Substitutions in a minibinder against a DUF2577 domain-containing protein

The target is a DUF2577 domain-containing protein, or possibly one domain of it.

Target sequence: MANNTPEESTSIKGLFQGLIPDACGVIQGTVTSVSPLSILVVNDEKLTLNASILIVPKHLTDYTATVDIVQGKGSVNSKTATDGGHTHKYNGNTENGGEPDHNHGYKGTTEETKHSHSLASFNIYKATMTVYNALKVGEKVHLLSFDNGKKYYVLDRVV

Starting binder sequence: SFSFLLYDENLKAIIILFRELVKAAKERGKSLDKLKKLFRIVLDESGYDVDDKTFEELFDYVANN

In silico complex, binder last:
Amino acid sequence: MANNTPEESTSIKGLFQGLIPDACGVIQGTVTSVSPLSILVVNDEKLTLNASILIVPKHLTDYTATVDIVQGKGSVNSKTATDGGHTHKYNGNTENGGEPDHNHGYKGTTEETKHSHSLASFNIYKATMTVYNALKVGEKVHLLSFDNGKKYYVLDRVV
Amino acid sequence: SFSFLLYDENLKAIIILFRELVKAAKERGKSLDKLKKLFRIVLDESGYDVDDKTFEELFDYVANN
Repeated sequence: MANNTPEESTSIKGLFQGLIPDACGVIQGTVTSVSPLSILVVNDEKLTLNASILIVPKHLTDYTATVDIVQGKGSVNSKTATDGGHTHKYNGNTENGGEPDHNHGYKGTTEETKHSHSLASFNIYKATMTVYNALKVGEKVHLLSFDNGKKYYVLDRVV
Repeated sequence: SFSFLLYDENLKAIIILFRELVKAAKERGKSLDKLKKLFRIVLDESGYDVDDKTFEELFDYVANN
């Protein structure tokens, strides 16, 4: 549920606010292709921006980060696979009884019991995390036009 | 030294952008403090890891050219 423009995205636009001249305006476009990236300007049906004139910030790409995963106060709500089943053999004799006096041997095997283990907590250091946040066809973005309309900076998604 | 960075096409475009913003700020009598902060953010978002000395040199290049 990320259809709301976060304060961070508005903050980037806010940092540009009041500094953008009219010739360096903020426009809206729709992503029409992603390999290569192509964006159609909303108010100009014939203006398609190709990748060579687009600057895309890292947070609008699929990118990797190195992270530590530390499960200090949380729990891992996961289990190992169910395995390790075992049984127990038993045998013995009844007490003597009856006429004539006798006993009976018995033996068997308990039902198989399988188990799993909950993972308590773990730490992973210097793990590689992939953030899948690249632009997709049909998404709308705000763009900053500059260099007399020759270059465009992708500010963020429009929600 | 940042001179080799000036051959990077994306960095050239970012420099052009910020020169336009600096020009607009100067014409309106505005401080460049917010632009300098924004320049660092945009460089980081574009994958440029520049130390403070190189950043100051880059911004001086942008602001004075």

All structures and outcomes here are computed, and none has been measured in an experiment.

The first variant is L21→Q, in the binder's second helix, where the leucine rests against target F16 and I20. According to the prediction, it binds far worse than the starting design. No reliable bound arrangement emerges. Glutamine is close to leucine in size, so the likely problem is its polar amide, which these hydrophobic neighbors cannot satisfy.

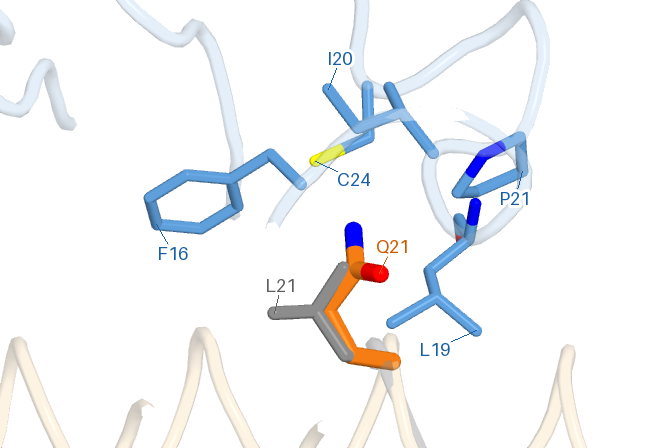
L21→Q near target F16 and I20, with the old side chain in gray, the new one in orange and target residues in blue. In every panel, a dashed line is a polar contact in that particular model; the text counts only contacts that most of the models share.

V42→E changes a third-helix valine that lies against target Y153. With this substitution, affinity will probably fall sharply, and the starting design remains the current lead. The complex cannot be modelled with confidence. Pressing a carboxylate against an aromatic ring presumably costs it water without supplying a partner for its charge.

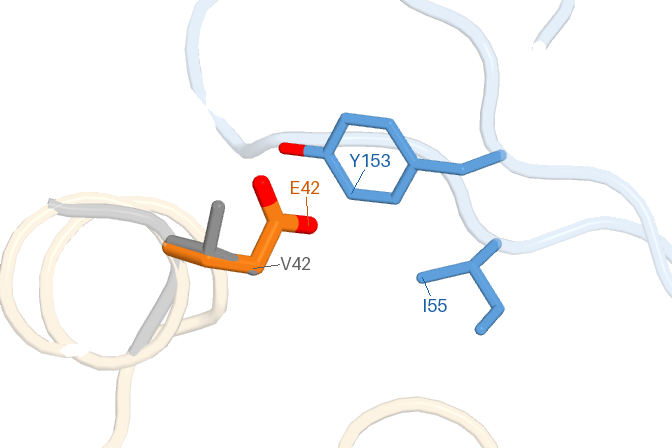
V42→E beside target I55 and Y153.

L17→I alters a second-helix leucine that contacts target L144, F146 and Y153, all on strands. This binder should bind much less avidly than the current lead. It finds no dependable position on the target. Isoleucine is just as hydrophobic but branches nearer the backbone, which suggests that shape matters here as well as chemistry.

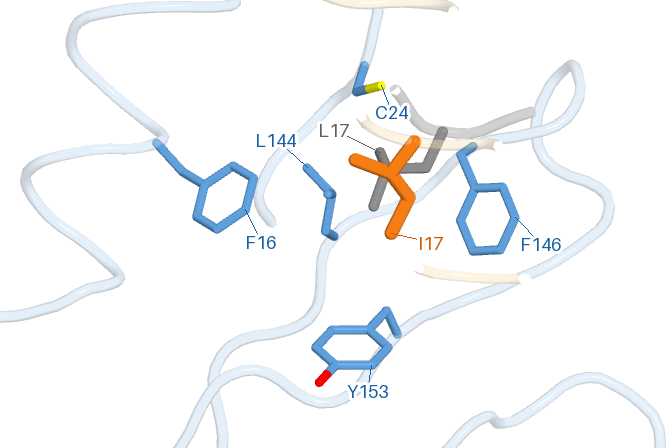
L17→I among target F16, L144, F146 and Y153.

The next variant combines I14→V, E20→Y and L38→I. Binder I14 grazes target I55, and binder L38 sits against target L15 and F16. Binder E20 lies on target F146 and hydrogen-bonds to the backbone of target D147, despite their like charges. The model suggests that the combination severely hinders recognition. With no trustworthy complex to inspect, the lost glutamate hydrogen bond and the altered branching at 38 are both plausible causes.

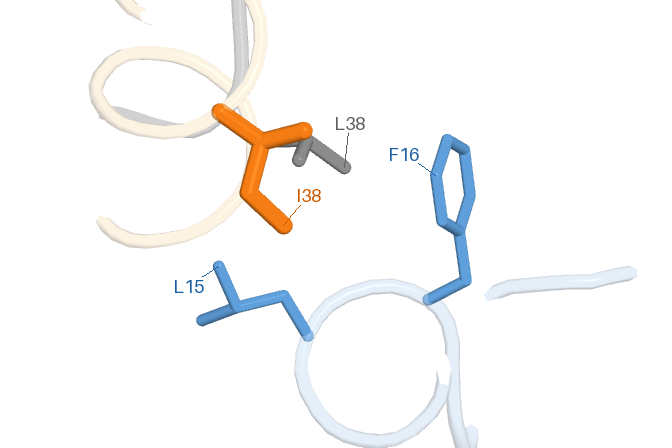
L38→I beside target L15 and F16.

S46→N replaces a third-helix serine that only brushes target I55. The variant shows much better predicted binding and becomes the current lead. The asparagine forms a hydrogen bond with target Y153. Its longer side chain probably reaches a partner that serine cannot, adding a polar anchor on a residue the binder already packs against.

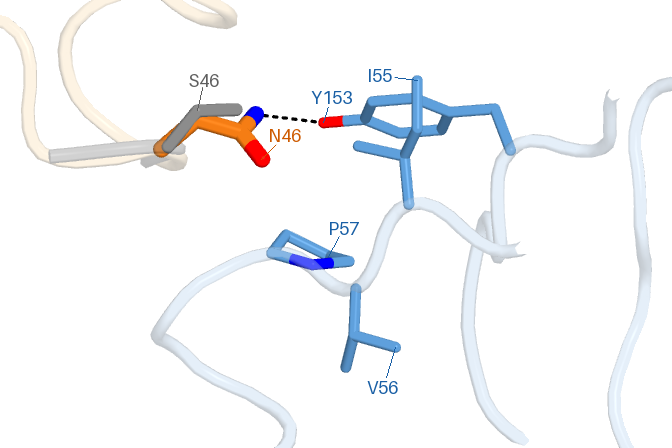
S46→N near target I55, P57 and Y153.

I16→T, R28→K and I41→V come together. Binder I16 contacts target F146 and D147, binder R28 skims target P21, and binder I41 meets target I12. According to the prediction, this variant binds about as well as the current lead, and it is not kept. T16 and V41 retain the same partners, while K28 forms a salt bridge with target D22. Either each change matters little, or gains and losses cancel.

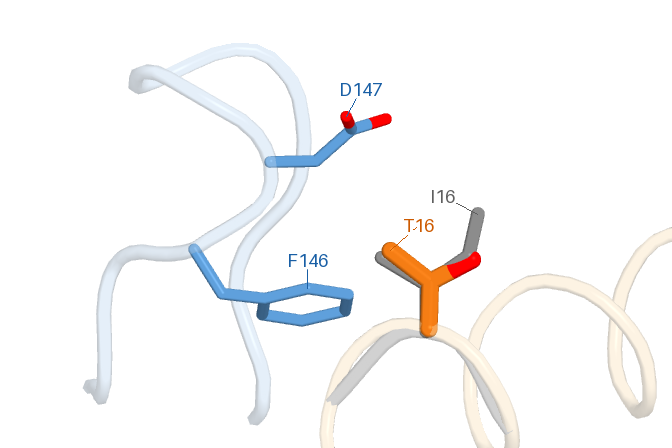
I16→T beside target F146 and D147.

Next come N10→K, L21→I and G47→N. In the current lead, binder N10 lightly touches target I55, binder L21 rests on target F16, and G47, in a binder loop, has no consistent contact. With these substitutions, affinity will probably increase, and all three are carried forward. K10 now lies against target I55, I21 reaches both F16 and I20 of the target, and N47 grazes target K58. The added nonpolar contact at 10 and 21 may explain the gain, though no single substitution can be credited.

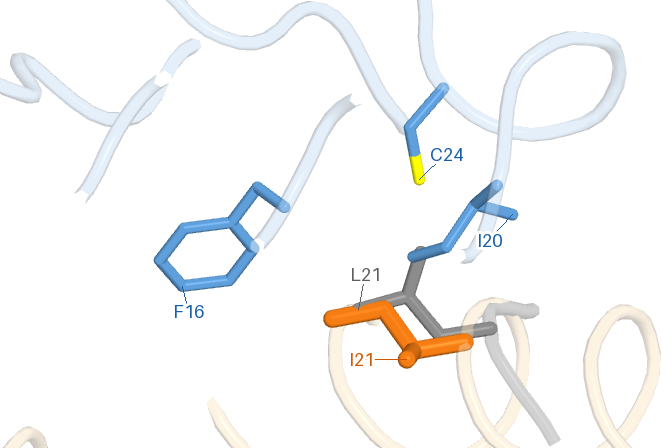
L21→I near target F16, I20 and C24.

L17→I is tried again on this new background, where the leucine still contacts target L144, F146 and Y153. The binder should bind far less avidly than the current lead. Once more, no credible complex forms. The gains elsewhere do not compensate, which strengthens the inference that this site needs leucine's shape.

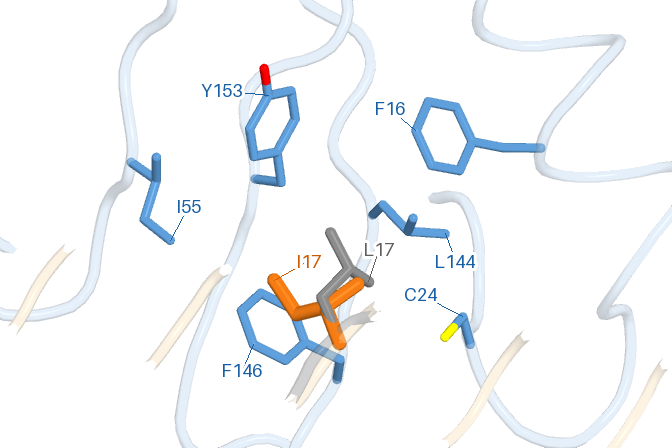
L17→I among target F16, I55, L144, F146 and Y153.

K10→L, I21→A and D44→F make up the next variant. Binder K10 lies on target I55, binder I21 on target F16 and I20, and binder D44 just reaches target K58. The model suggests that these changes greatly weaken recognition, and it cannot place the binder reliably. Alanine would leave much of the hydrophobic contact at 21 unfilled, although the other two substitutions could also contribute.

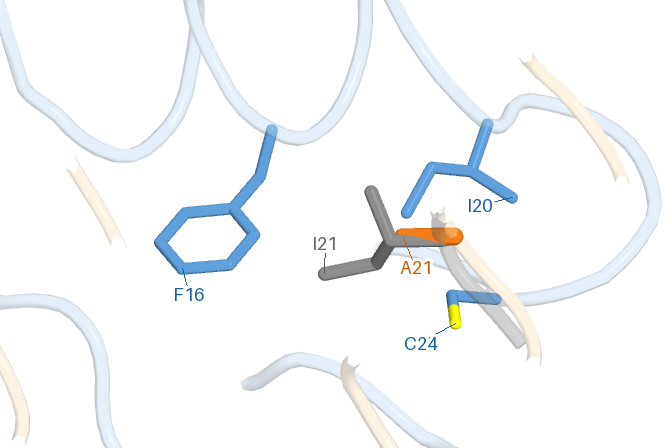
I21→A near target F16, I20 and C24.

L17→F, E20→D and A24→I all fall in the second helix. Binder L17 sits against target L144, F146 and Y153, binder E20 contacts target F146 and bonds to the D147 backbone, and binder A24 skims target L19, I20 and A23. The variant shows much poorer predicted binding. Its placement is uncertain, so the reasons are conjecture: phenylalanine and isoleucine may crowd their sites, and aspartate may be too short to keep the hydrogen bond.

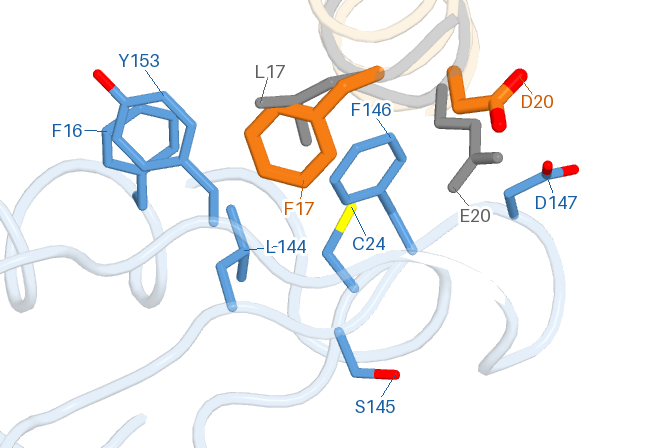
L17→F and E20→D near target L144, F146, D147 and Y153.

L38→V shortens a third-helix residue that contacts I12, L15 and F16 on a target helix. According to the prediction, the variant binds much like the current lead, which keeps its leucine. Valine loses target I12 but holds L15 and F16, so that extra reach seems dispensable. This also makes branching at 38 a less convincing explanation for the earlier loss with I14→V, E20→Y and L38→I.

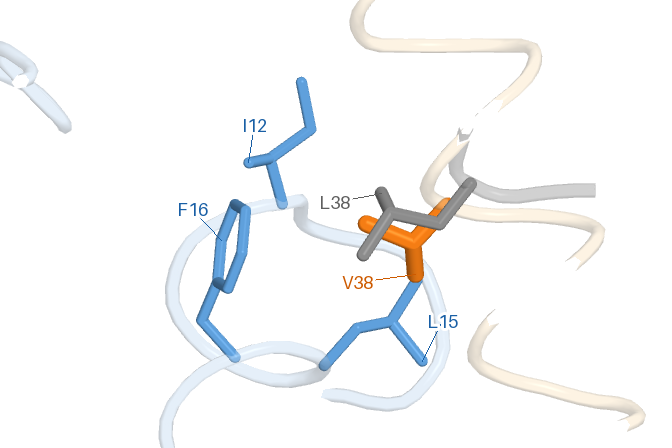
L38→V beside target I12, L15 and F16.

N46→V replaces the asparagine that hydrogen-bonds to target Y153. With this change, affinity will probably drop steeply. The binder adopts a different pose, with V46 against target L155 and D156. Valine's side chain cannot form hydrogen bonds, and the shift suggests that the bond to Y153 helps hold the binder in register.

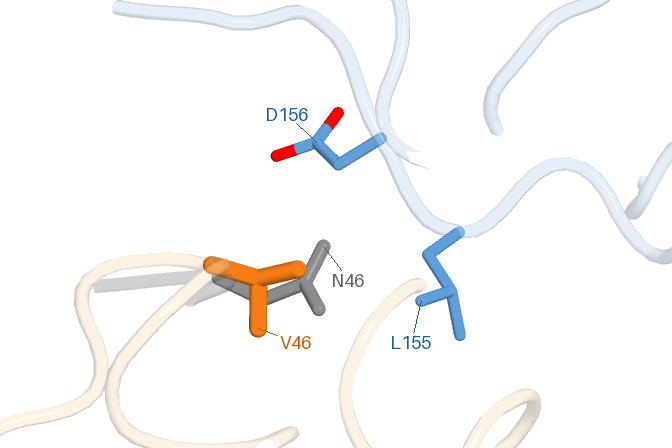
N46→V with target L155 and D156.

R28→Y, V42→N and N47→L are introduced together. Binder R28 now hydrogen-bonds to the backbone of target G18, binder V42 lies on target Y153, and binder N47 brushes target K58. This binder should bind much less avidly than the current lead. No convincing complex is found. A polar residue at 42 may be unwelcome, as glutamate was, but the loss of the arginine or the change at 47 could share the blame.

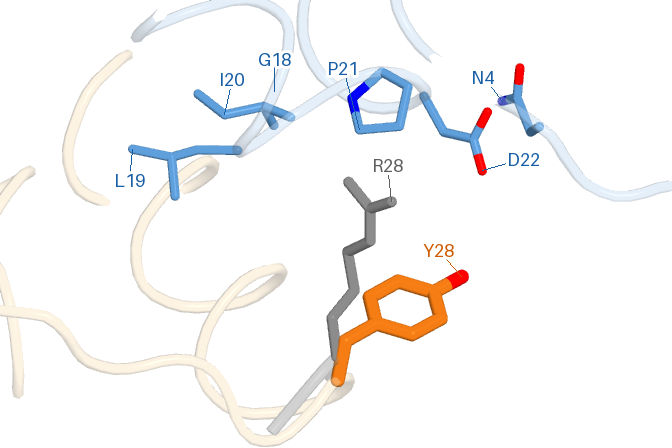
R28→Y near target G18, I20, P21 and D22.

The next variant carries A13→N, E45→Y and N46→S. Binder A13 fits against target F146 and K151, and binder N46 bonds to target Y153. Binder E45 rests on target P57 and H59, with hydrogen bonds to the backbones of K58 and H59 and to the histidine side chain. The model suggests that the combination hinders recognition, so it is set aside. The binder moves: N13 grazes target P57 and Y153, Y45 lies on target V26 and H142, and S46 skims target L155 and D156. Losing two neighboring polar anchors is a likely cause, though the larger residue at 13 may add to it.

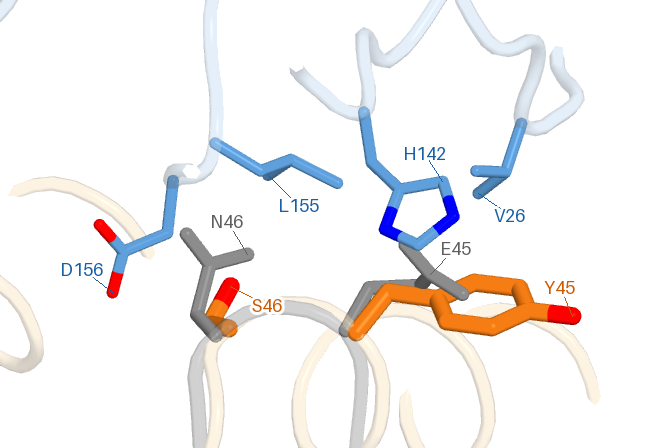
E45→Y and N46→S with target V26, H142, L155 and D156.

E45→M changes only the glutamate that engages the target's P57, K58 and H59 loop. The variant shows far poorer predicted binding. The model offers no reliable placement for it. Methionine has a similar length and retains the backbone groups, so the loss probably comes from the missing carboxylate and its hydrogen bonds.

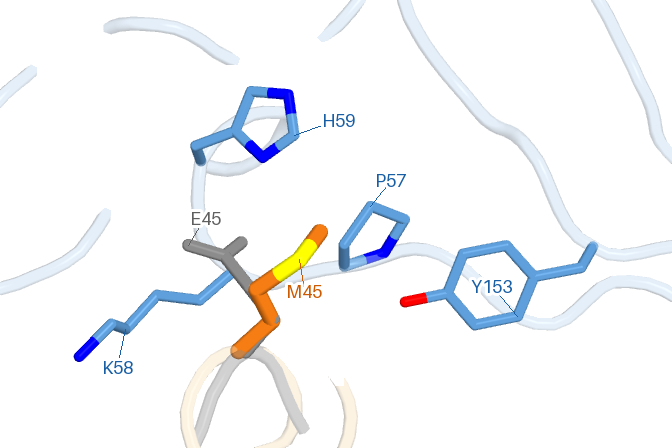
E45→M beside target P57, K58 and H59.

L35→P alters a third-helix leucine that touches L19 in a target loop. According to the prediction, this variant binds better than the current lead and takes its place. Proline contacts the same target residue, so the contacts do not explain the gain. Its ring restricts the backbone and might favorably adjust this part of the helix, but that is speculation.

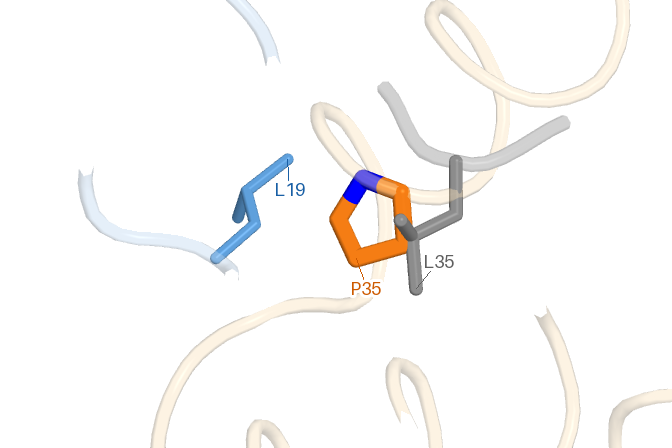
L35→P beside target L19.

A13→S, I41→V and D49→N follow. Binder A13 sits against target F146 and K151, binder I41 contacts target I12, and D49, in a binder loop, makes no lasting contact. With these substitutions, affinity will probably decrease greatly, and the current lead stands. No dependable complex emerges. Since V41 appeared earlier in a neutral variant and D49 has no steady partner, a hydroxyl beside target F146 is the leading suspect, although it is never tested alone.

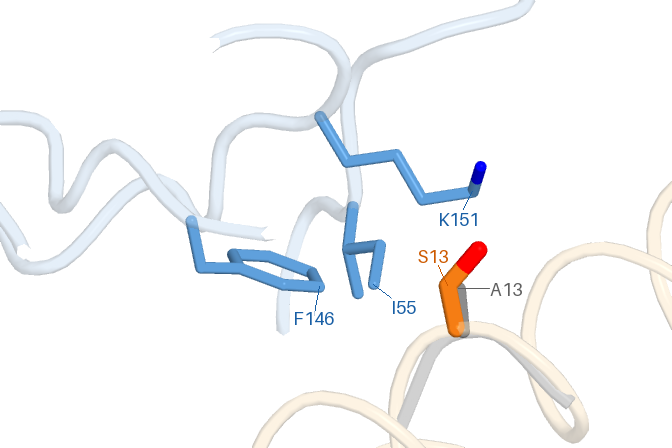
A13→S near target I55, F146 and K151.

The best design overall carries N10→K, L21→I, L35→P, S46→N and G47→N. It is predicted to bind far better than the starting design, and its interface is modelled with confidence.

Final binder sequence: SFSFLLYDEKLKAIIILFREIVKAAKERGKSLDKPKKLFRIVLDENNYDVDDKTFEELFDYVANN

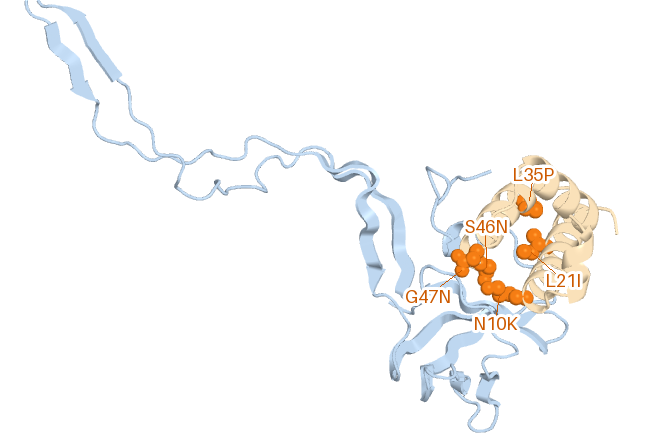
The final complex, with the target in pale blue, the binder in pale orange and the side chains that differ from the start as orange spheres.

The predictions favor a binder that covers this target's hydrophobic surface with well-fitted nonpolar side chains. The clearest preferences are leucine at binder 17 against target F16, L144, F146 and Y153, isoleucine or leucine at 21 against target F16, and valine at 42 against target Y153. Binder 38 accepts leucine or valine on target L15 and F16, and proline is preferred to leucine at 35 beside target L19. Alanine at 13 also looks worth keeping, on less direct evidence.

Alongside this packing, the predictions favor specific polar anchors: glutamate at binder 45 for the target's K58 and H59 loop, and asparagine at 46 for target Y153. Glutamate at 20, bonded to the target's D147 backbone, may be another, though it is only ever changed together with other residues. The changes to avoid are polar side chains at 21 or 42, even a conservative swap to isoleucine at 17, and nonpolar replacements that remove the hydrogen bonds at 45 or 46.